The target is a TfoX N-terminal domain-containing protein from Hyphomicrobiales.

Target sequence: MLSQGELDDLFCAFGPVRTRPMFGGGGLYADGLMFAIDVDDCIFLKADSSLAEELERRGCRRFAYLARGREVKLNFWSVPEDALDAPEEMARLAHAALAYARSVAEQKARSGKARSSRPHKPPR

Starting nanobody, numbered sequentially like the target: QVQLVESGGGLVQAGGSLRLSCAASGFTSSSYITRWYRQAPGKEREWVAAIYSKSGDTYYADSVKGRFTISRDNAKNTVYLQMNSLKPEDTAVYYCNVLVMLSGGRLKSYWGQGTQVTVSA

Predicted starting complex, target first:
């Protein structure tokens, strides 16, 4: 996991980023939405098809892991090296990722995949 | 091996000036963030300034804005911190740091050994 100071440098033109531990790494959050992940100090942005196509053309790689011997690919793509040193370009990419994360959250809310019928009664 | 060599520290009277240098070698990336930090005795290390090597964008902590200027000489692969109107509160060890992307997309930071700046009243 990158330090908070390193994340602040990378995303200085984008805005504040918060981290939350997750299996295999950390989630990167803005506006309460996970827009990226940090796995082994590699940043991967949540990418819709348009962003994914751009990042692929720039030589970035898609995040993948093994589950039960098969490769599972997620919609997260590595940041390009030339964005490291271009804070406005990093901000543009991060905003695109955040916009996609927001659209996914809104779609889930509209589809009725809302909270399960969870009883109020606390377990004992 | 990535190496950062800081120089230019010393003793200076209040109101004076110093220029720190951070010469970087041992890496081939042209894209990286160079940062200056400082640590006064008994205090936490604090960020001072940053420069983005490709864009040339610069950023400063509020405590040094208008007095310090970070700059880069691309031909020498060297970053400078021009410190003007120095105050006793600026007394600290100053550290150079770079954040660079390694092969495979792994990000890594490197630290220099530090250079002492002492500002007398």
């Amino acid at each position: 996991m990158l330090s908070q100071g390193e994340l602040d440098d990378l995303f200085c033109a984008f805005g504040p980023v918060r981290t939350r531990p997750m299996f295999g790494g950390g989630g990167l959050y803005a506006d309460g939405l996970m827009f990226a992940i940090d796995v082994d100090d590699c940043i991967f942005l949540k990418a819709d098809s348009s962003l994914a196509e751009e990042l692929e053309r720039r030589g970035c790689r898609r995040f993948a892991y093994l589950a039960r011997g098969r490769e599972v690919k997620l919609n997260f793509w590595s940041v390009p090296e030339d964005a490291l040193d271009a804070p406005e370009e990093m901000a543009r990419l991060a905003h695109a990722a955040l916009a996609y994360a927001r659209s996914v959250a809104e779609q889930k809310a509209r589809s009725g995949k809302a909270r399960s019928s969870r009883p109020h009664k606390p377990p004992r | 091996q990535v190496q950062l060599v800081e120089s230019g520290g010393g003793l200076v009277q209040a109101g004076g000036s110093l220029r720190l240098s951070c010469a970087a070698s041992g890496f081939t990336s042209s894209s990286y963030i160079t940062r200056w930090y400082r640590q006064a005795p008994g205090k936490e290390r604090e960020w001072v300034a940053a420069i983005y090597s490709k864009s040339g964008d610069t950023y400063y902590a509020d405590s040094v804005k208008g007095r310090f200027t970070i700059s880069r000489d691309n031909a020498k692969n060297t970053v400078y911190l021009q410190m003007n109107s120095l105050k006793p509160e600026d007394t600290a060890v100053y550290y150079c740091n770079v954040l660079v992307m390694l092969s495979g997309g792994r990000l890594k930071s490197y630290w220099g050994q530090g250079t002492q700046v002492t500002v007398s009243a």

All structures and binding outcomes described here are computed predictions rather than measurements.

## Trial 1: Y52→L

The first mutation, Y52→L, falls in the binder's CDR2, where the tyrosine hydrogen-bonds to the backbone of target D9 and rests against target C12, D85 and P87. It is predicted to leave the binder holding the target far less tightly. No reliable pose emerges, perhaps because leucine offers neither a broad ring nor a hydroxyl.

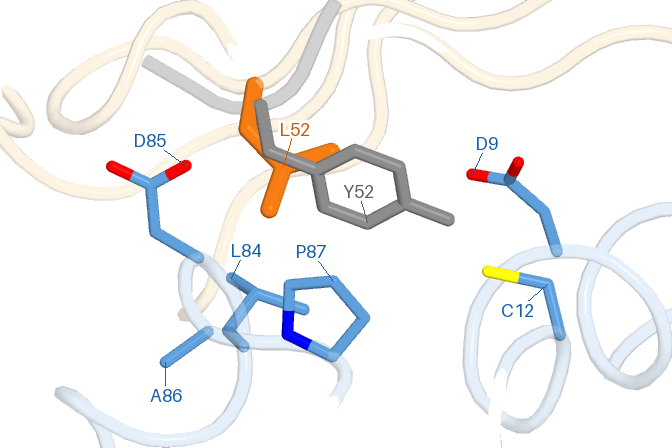
Y52→L near target D9, C12, D85 and P87, with the old side chain in gray, the new one in orange and the target's residues in blue. In every panel, a dashed line is a polar contact in that particular model; the text follows the consensus of the predictions, so the two can differ.

## Trial 2: I33→V

I33→V shortens a CDR1 side chain that lies against target D9 and L84. Per the model, it probably lowers affinity sharply. The variant cannot be placed with confidence, although valine plausibly loses reach while offering nothing polar to an acidic neighborhood.

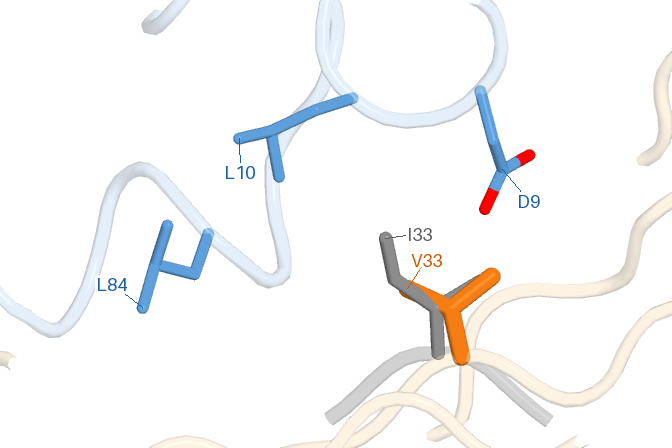
I33→V with target D9, L10 and L84.

## Trial 3: Y52→I

Y52→I replaces the CDR2 tyrosine that meets target D9, C12, D85 and P87. With this mutation, the binder is expected to bind much less avidly. The pose is again uncertain, and the agreement with leucine suggests that hydrophobicity alone cannot substitute for the flat ring.

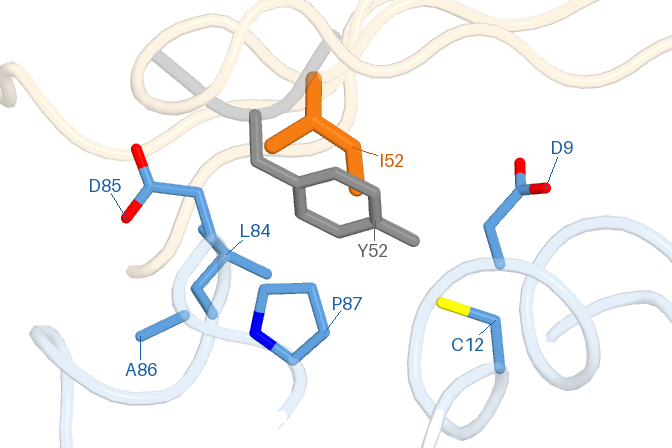
Y52→I with target D9, C12, D85 and P87.

## Trial 4: S30→D

S30→D adds a negative charge to CDR1, at a serine that only grazes target D85. Upon this mutation, the complex is predicted to form far less readily. There is no dependable structure to inspect, but repulsion from the acidic target surface is a reasonable inference.

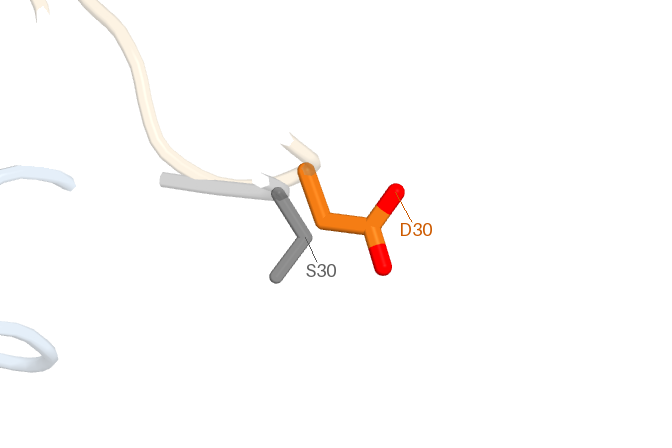
S30→D, with no target residue close enough to be drawn.

## Trial 5: Y59→F

Y59→F removes the hydroxyl from a CDR2 tyrosine that leans on target C12. As modelled, it probably leaves the binder gripping the target much less tightly. No convincing pose is found, and the starting contacts do not explain why the hydroxyl should matter so much.

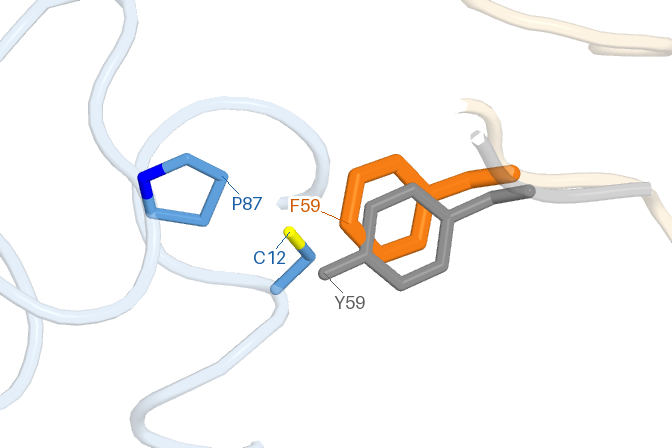
Y59→F with target C12 and P87.

## Trial 6: G104→P

G104→P alters a CDR3 glycine whose backbone hydrogen-bonds to target R61. According to the model, it probably lowers affinity. The binding geometry is unresolved, but proline restricts the backbone and may keep the loop from presenting itself to R61.

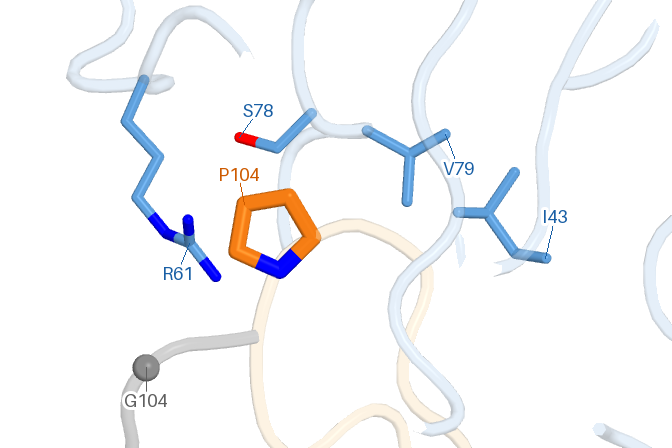
G104→P, laid onto the earlier design's pose, with target I43, R61, S78 and V79.

## Trial 7: L99→F

L99→F introduces a ring into CDR3, where the leucine contacts target E6 and L10. With it, the binder is predicted to bind more avidly, and this becomes the best design so far. F99 keeps those partners and also reaches target L2 and L84, although binder I33 eases away from target D9. The ring appears to cover this leucine-rich patch more fully.

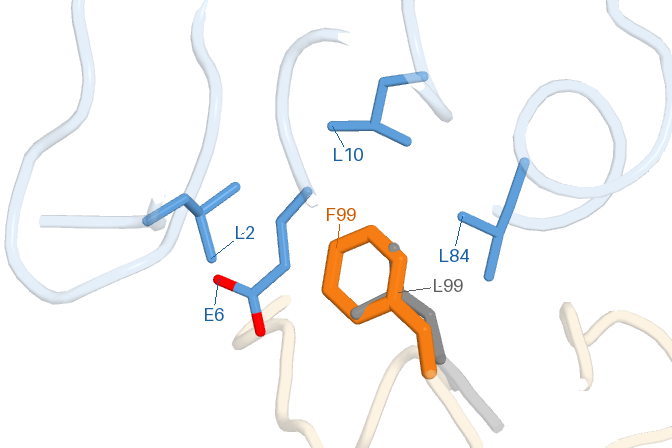
L99→F with target L2, E6, L10 and L84.

## Trial 8: F99→W

F99→W enlarges the CDR3 ring that now sits against target L2, E6, L10 and L84. The complex is expected to form much less readily, so phenylalanine stays. W99 retains only target L2 and E6, while binder L107 leaves target L2 and binder S109 loses its hydrogen bond to target E6. The indole seems too bulky to settle without displacing its neighbors.

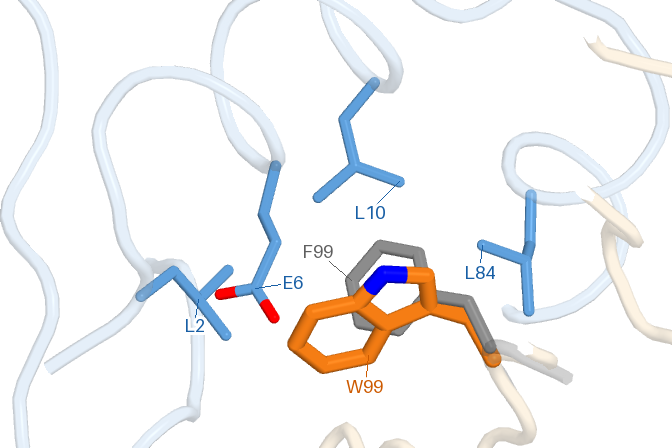
F99→W with target L2, E6, L10 and L84.

## Trial 9: I33→N

I33→N makes a CDR1 position polar, replacing an isoleucine that by now only brushes target D9 and L84. This is predicted to leave the binder attached far more tightly, and the mutation is carried forward with F99.

N33 hydrogen-bonds to target D85, and the binder's framework residue Y37 comes to rest on target G5, E6 and D9. Meanwhile, binder S29 and S31 release target E81, and binder Y52 loses its hydrogen bond to target D9. The nanobody apparently reseats itself, with an amide that suits the aspartate better than isoleucine or valine does.

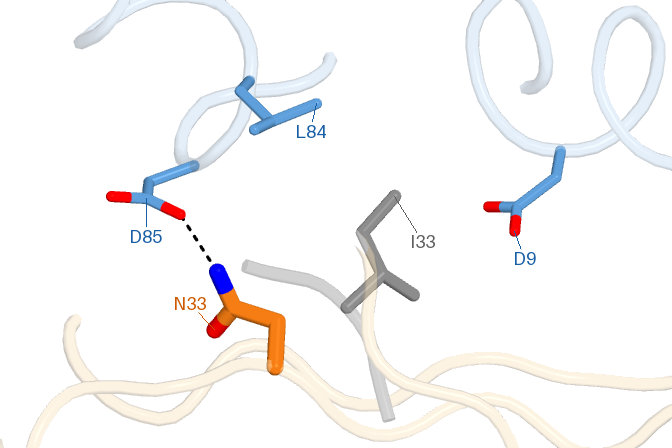
I33→N with target D9, L84 and D85.

## Trial 10: D57→A

D57→A removes a CDR2 charge that has no persistent partner on the target. Per the model, it probably makes little difference to affinity, and it is not retained. A57 likewise stays out of contact, which fits a position outside the interface. Binder F99 loses touch with target L10, at no evident cost.

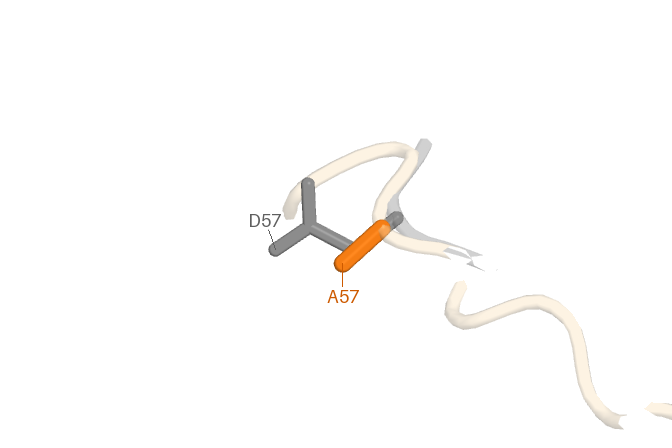
D57→A, with no target residue near enough to be shown.

## Trial 11: Y52→R

Y52→R places a positive charge in CDR2, where the tyrosine now lies against target D85 and P87. With arginine, the binder is expected to bind far less avidly than the best design so far.

Locally, R52 forms a salt bridge with target E88, hydrogen-bonds to the backbone of target D85 and touches D85, A86 and P87. However, binder Y37 loses its contact with target E6 and its hydrogen bond to D9, and binder W47 leaves target G5. These framework losses seem to outweigh the new charge pair.

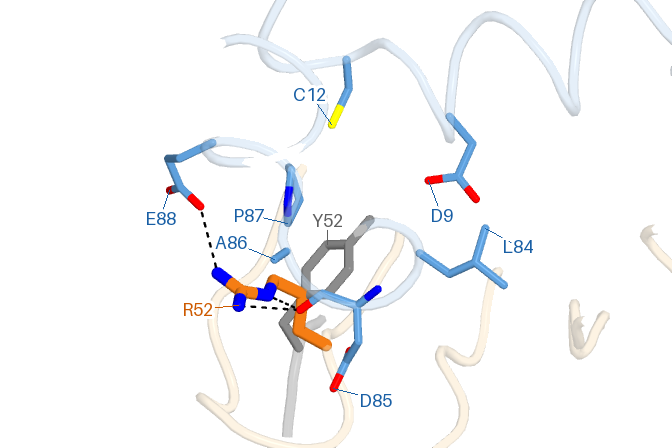
Y52→R with target D85, A86, P87 and E88.

## Trial 12: N97→D

N97→D acidifies a CDR3 residue that makes only marginal contact with target D9. Upon this mutation, the complex is predicted to form less readily, and asparagine is kept. D97 brings its negative charge close to target D9, so repulsion is the likely cause. Binder Y37 gains a hydrogen bond to the backbone of target G5, but binder F99 parts from target L84.

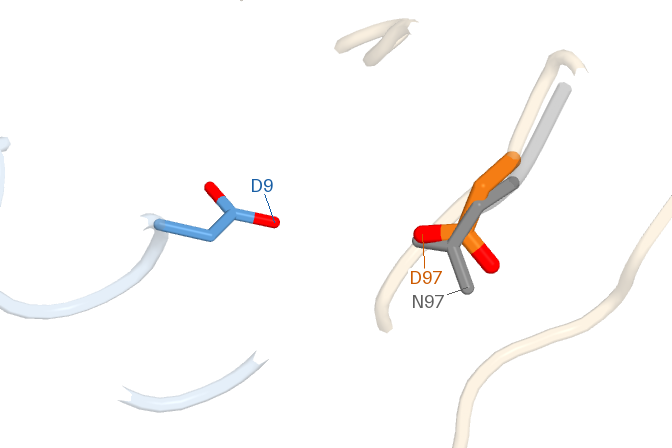
N97→D with target D9.

## Trial 13: F99→G

F99→G deletes the CDR3 side chain that spans target L2, E6, L10 and L84. This leaves predicted binding much weaker than in the best design so far. G99 has only a glancing contact with target D85, and new packing of binder N33 on that aspartate does not appear to compensate. Together with leucine and tryptophan, glycine suggests that the site needs filling to about the size of phenylalanine.

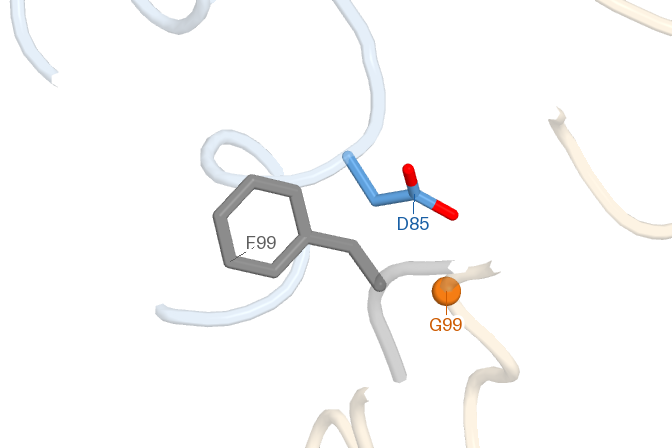
F99→G near target D85, with the old binder laid onto the new pose.

## Trial 14: L107→I

L107→I moves the branch point of a CDR3 side chain that contacts target L2 and L84, at a residue whose backbone hydrogen-bonds to that of target D41. Per the model, it probably boosts affinity, and it joins N33 and F99 in the best design so far.

I107 preserves those interactions and adds target I43. Elsewhere, binder R35 gains a salt bridge with target D85 and a hydrogen bond to the backbone of target L84, and binder N33 packs against D85, while binder F99 gives up L84. Branching next to the backbone may both improve the hydrophobic fit and steady the pairing with D41.

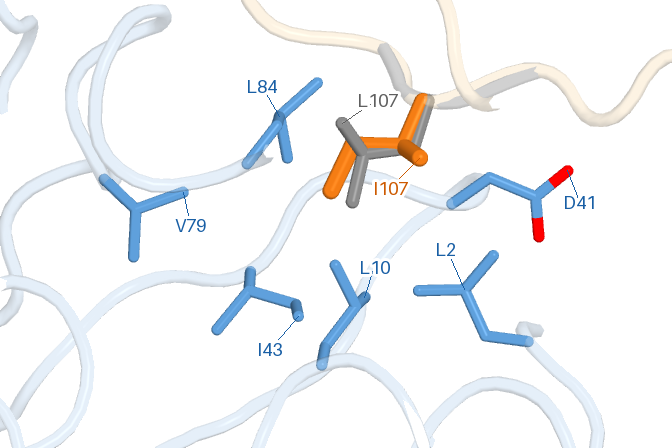
L107→I with target L2, D41, I43 and L84.

## Trial 15: Y52→R

Y52→R is now made in the design carrying I107, where the CDR2 tyrosine still rests on target D85 and P87. With this mutation, the binder is predicted to bind much less avidly, so tyrosine remains. R52 again contacts target D85, A86 and P87 and pairs with E88. This time binder R35 loses its salt bridge to target D85, and binder Y37 withdraws from target E6 and D9. In both backgrounds, accommodating arginine seems to disturb the rest of the interface.

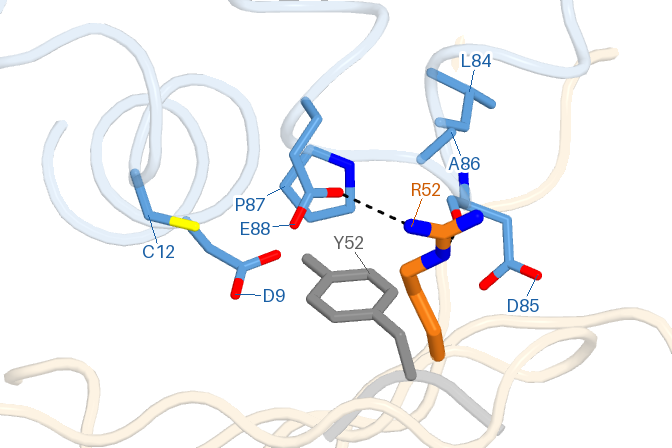
Y52→R in the I107 design, with target D85, A86, P87 and E88.

## Trial 16: G104→E

G104→E adds an acidic side chain to the CDR3 glycine that hydrogen-bonds through its backbone to target R61. The complex is expected to form about as readily as before, and the mutation is not adopted. E104 keeps the backbone bond, packs on target R61 and forms a salt bridge with it, while binder R106 leaves target D41. The charge pair may be too exposed to add much, or may be offset by that loss.

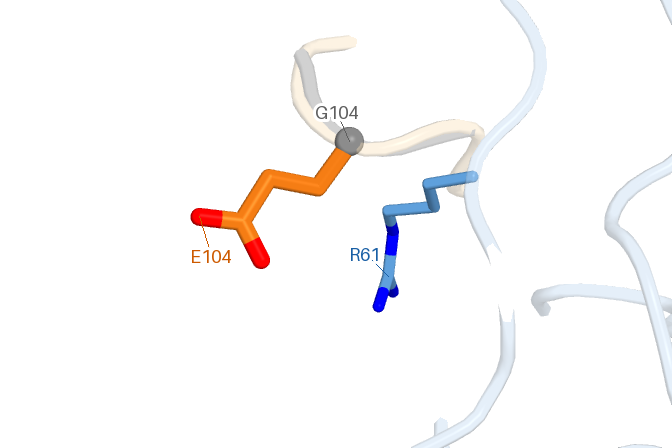
G104→E with target R61.

## Trial 17: N33→V

N33→V replaces the CDR1 amide that hydrogen-bonds to and packs against target D85. As modelled, it probably leaves the binder holding on far less tightly, and asparagine is retained. V33 still touches target D85 but cannot hydrogen-bond through its side chain. Binder R35 loses its salt bridge to D85 and binder Y37 leaves target G5 and E6, although binder F99 regains target L84. The amide therefore seems to support the wider binding arrangement.

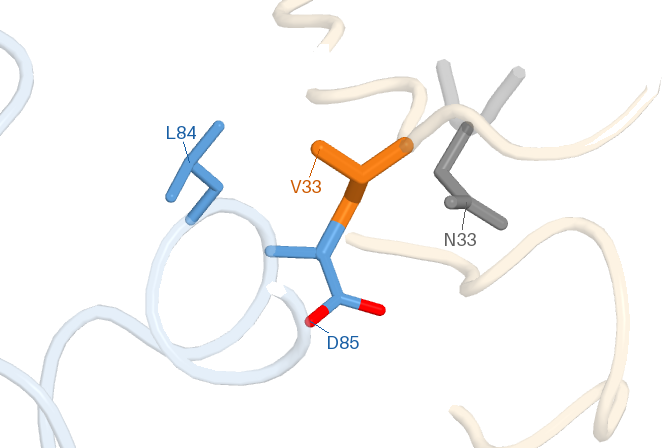
N33→V near target L84 and D85, with the old binder laid onto the new pose.

## The final design and the target's preferences

The best design overall carries I33→N/L99→F/L107→I. It has a confidently modelled interface and is predicted to bind far more tightly than the starting nanobody.

Final sequence: QVQLVESGGGLVQAGGSLRLSCAASGFTSSSYNTRWYRQAPGKEREWVAAIYSKSGDTYYADSVKGRFTISRDNAKNTVYLQMNSLKPEDTAVYYCNVFVMLSGGRIKSYWGQGTQVTVSA

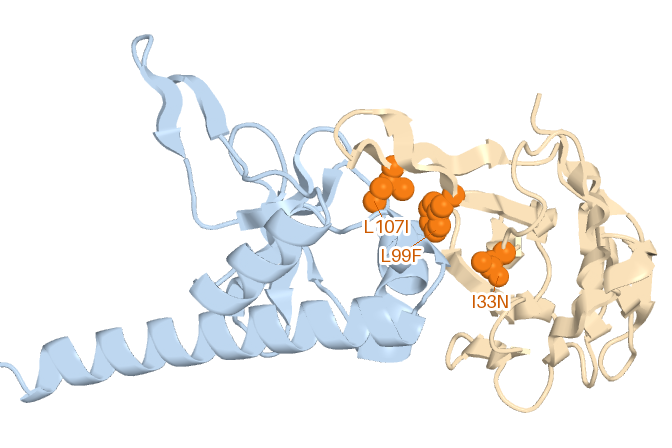
The whole final complex, with the target in pale blue, the binder in pale orange and the side chains that differ from the start as orange spheres.

The predictions favor a binder that fits the target's hydrophobic patch closely and offers hydrogen-bond donors to the acids around it. In CDR3, they favor phenylalanine at 99, which ends up against target E6, D9 and L10, and isoleucine at 107, which meets target L2, I43 and L84 while pairing with the D41 backbone. In CDR1, they favor asparagine at 33 for target D85, alongside binder R35, which bridges target D9 and D85.

Aromatic side chains supply much of the remaining interface. Binder Y52 and Y59 flank target P87, with Y59 also hydrogen-bonding to target E88, and the predictions favor keeping both tyrosines. Framework residues Y37, W47 and W111 cover the target helix from G5 to C12, and binder M101 lies on target V79, P80, E81 and L84, although these positions and R35 remain untested by mutation.

The predictions disfavor aspartate at binder positions 30 and 97, valine at 33, tryptophan or glycine at 99, proline at 104, phenylalanine at 59, and leucine, isoleucine or arginine at 52. Nor does a new salt bridge suffice, since neither R52 nor E104 improves computed binding, and each comes with lost contacts elsewhere.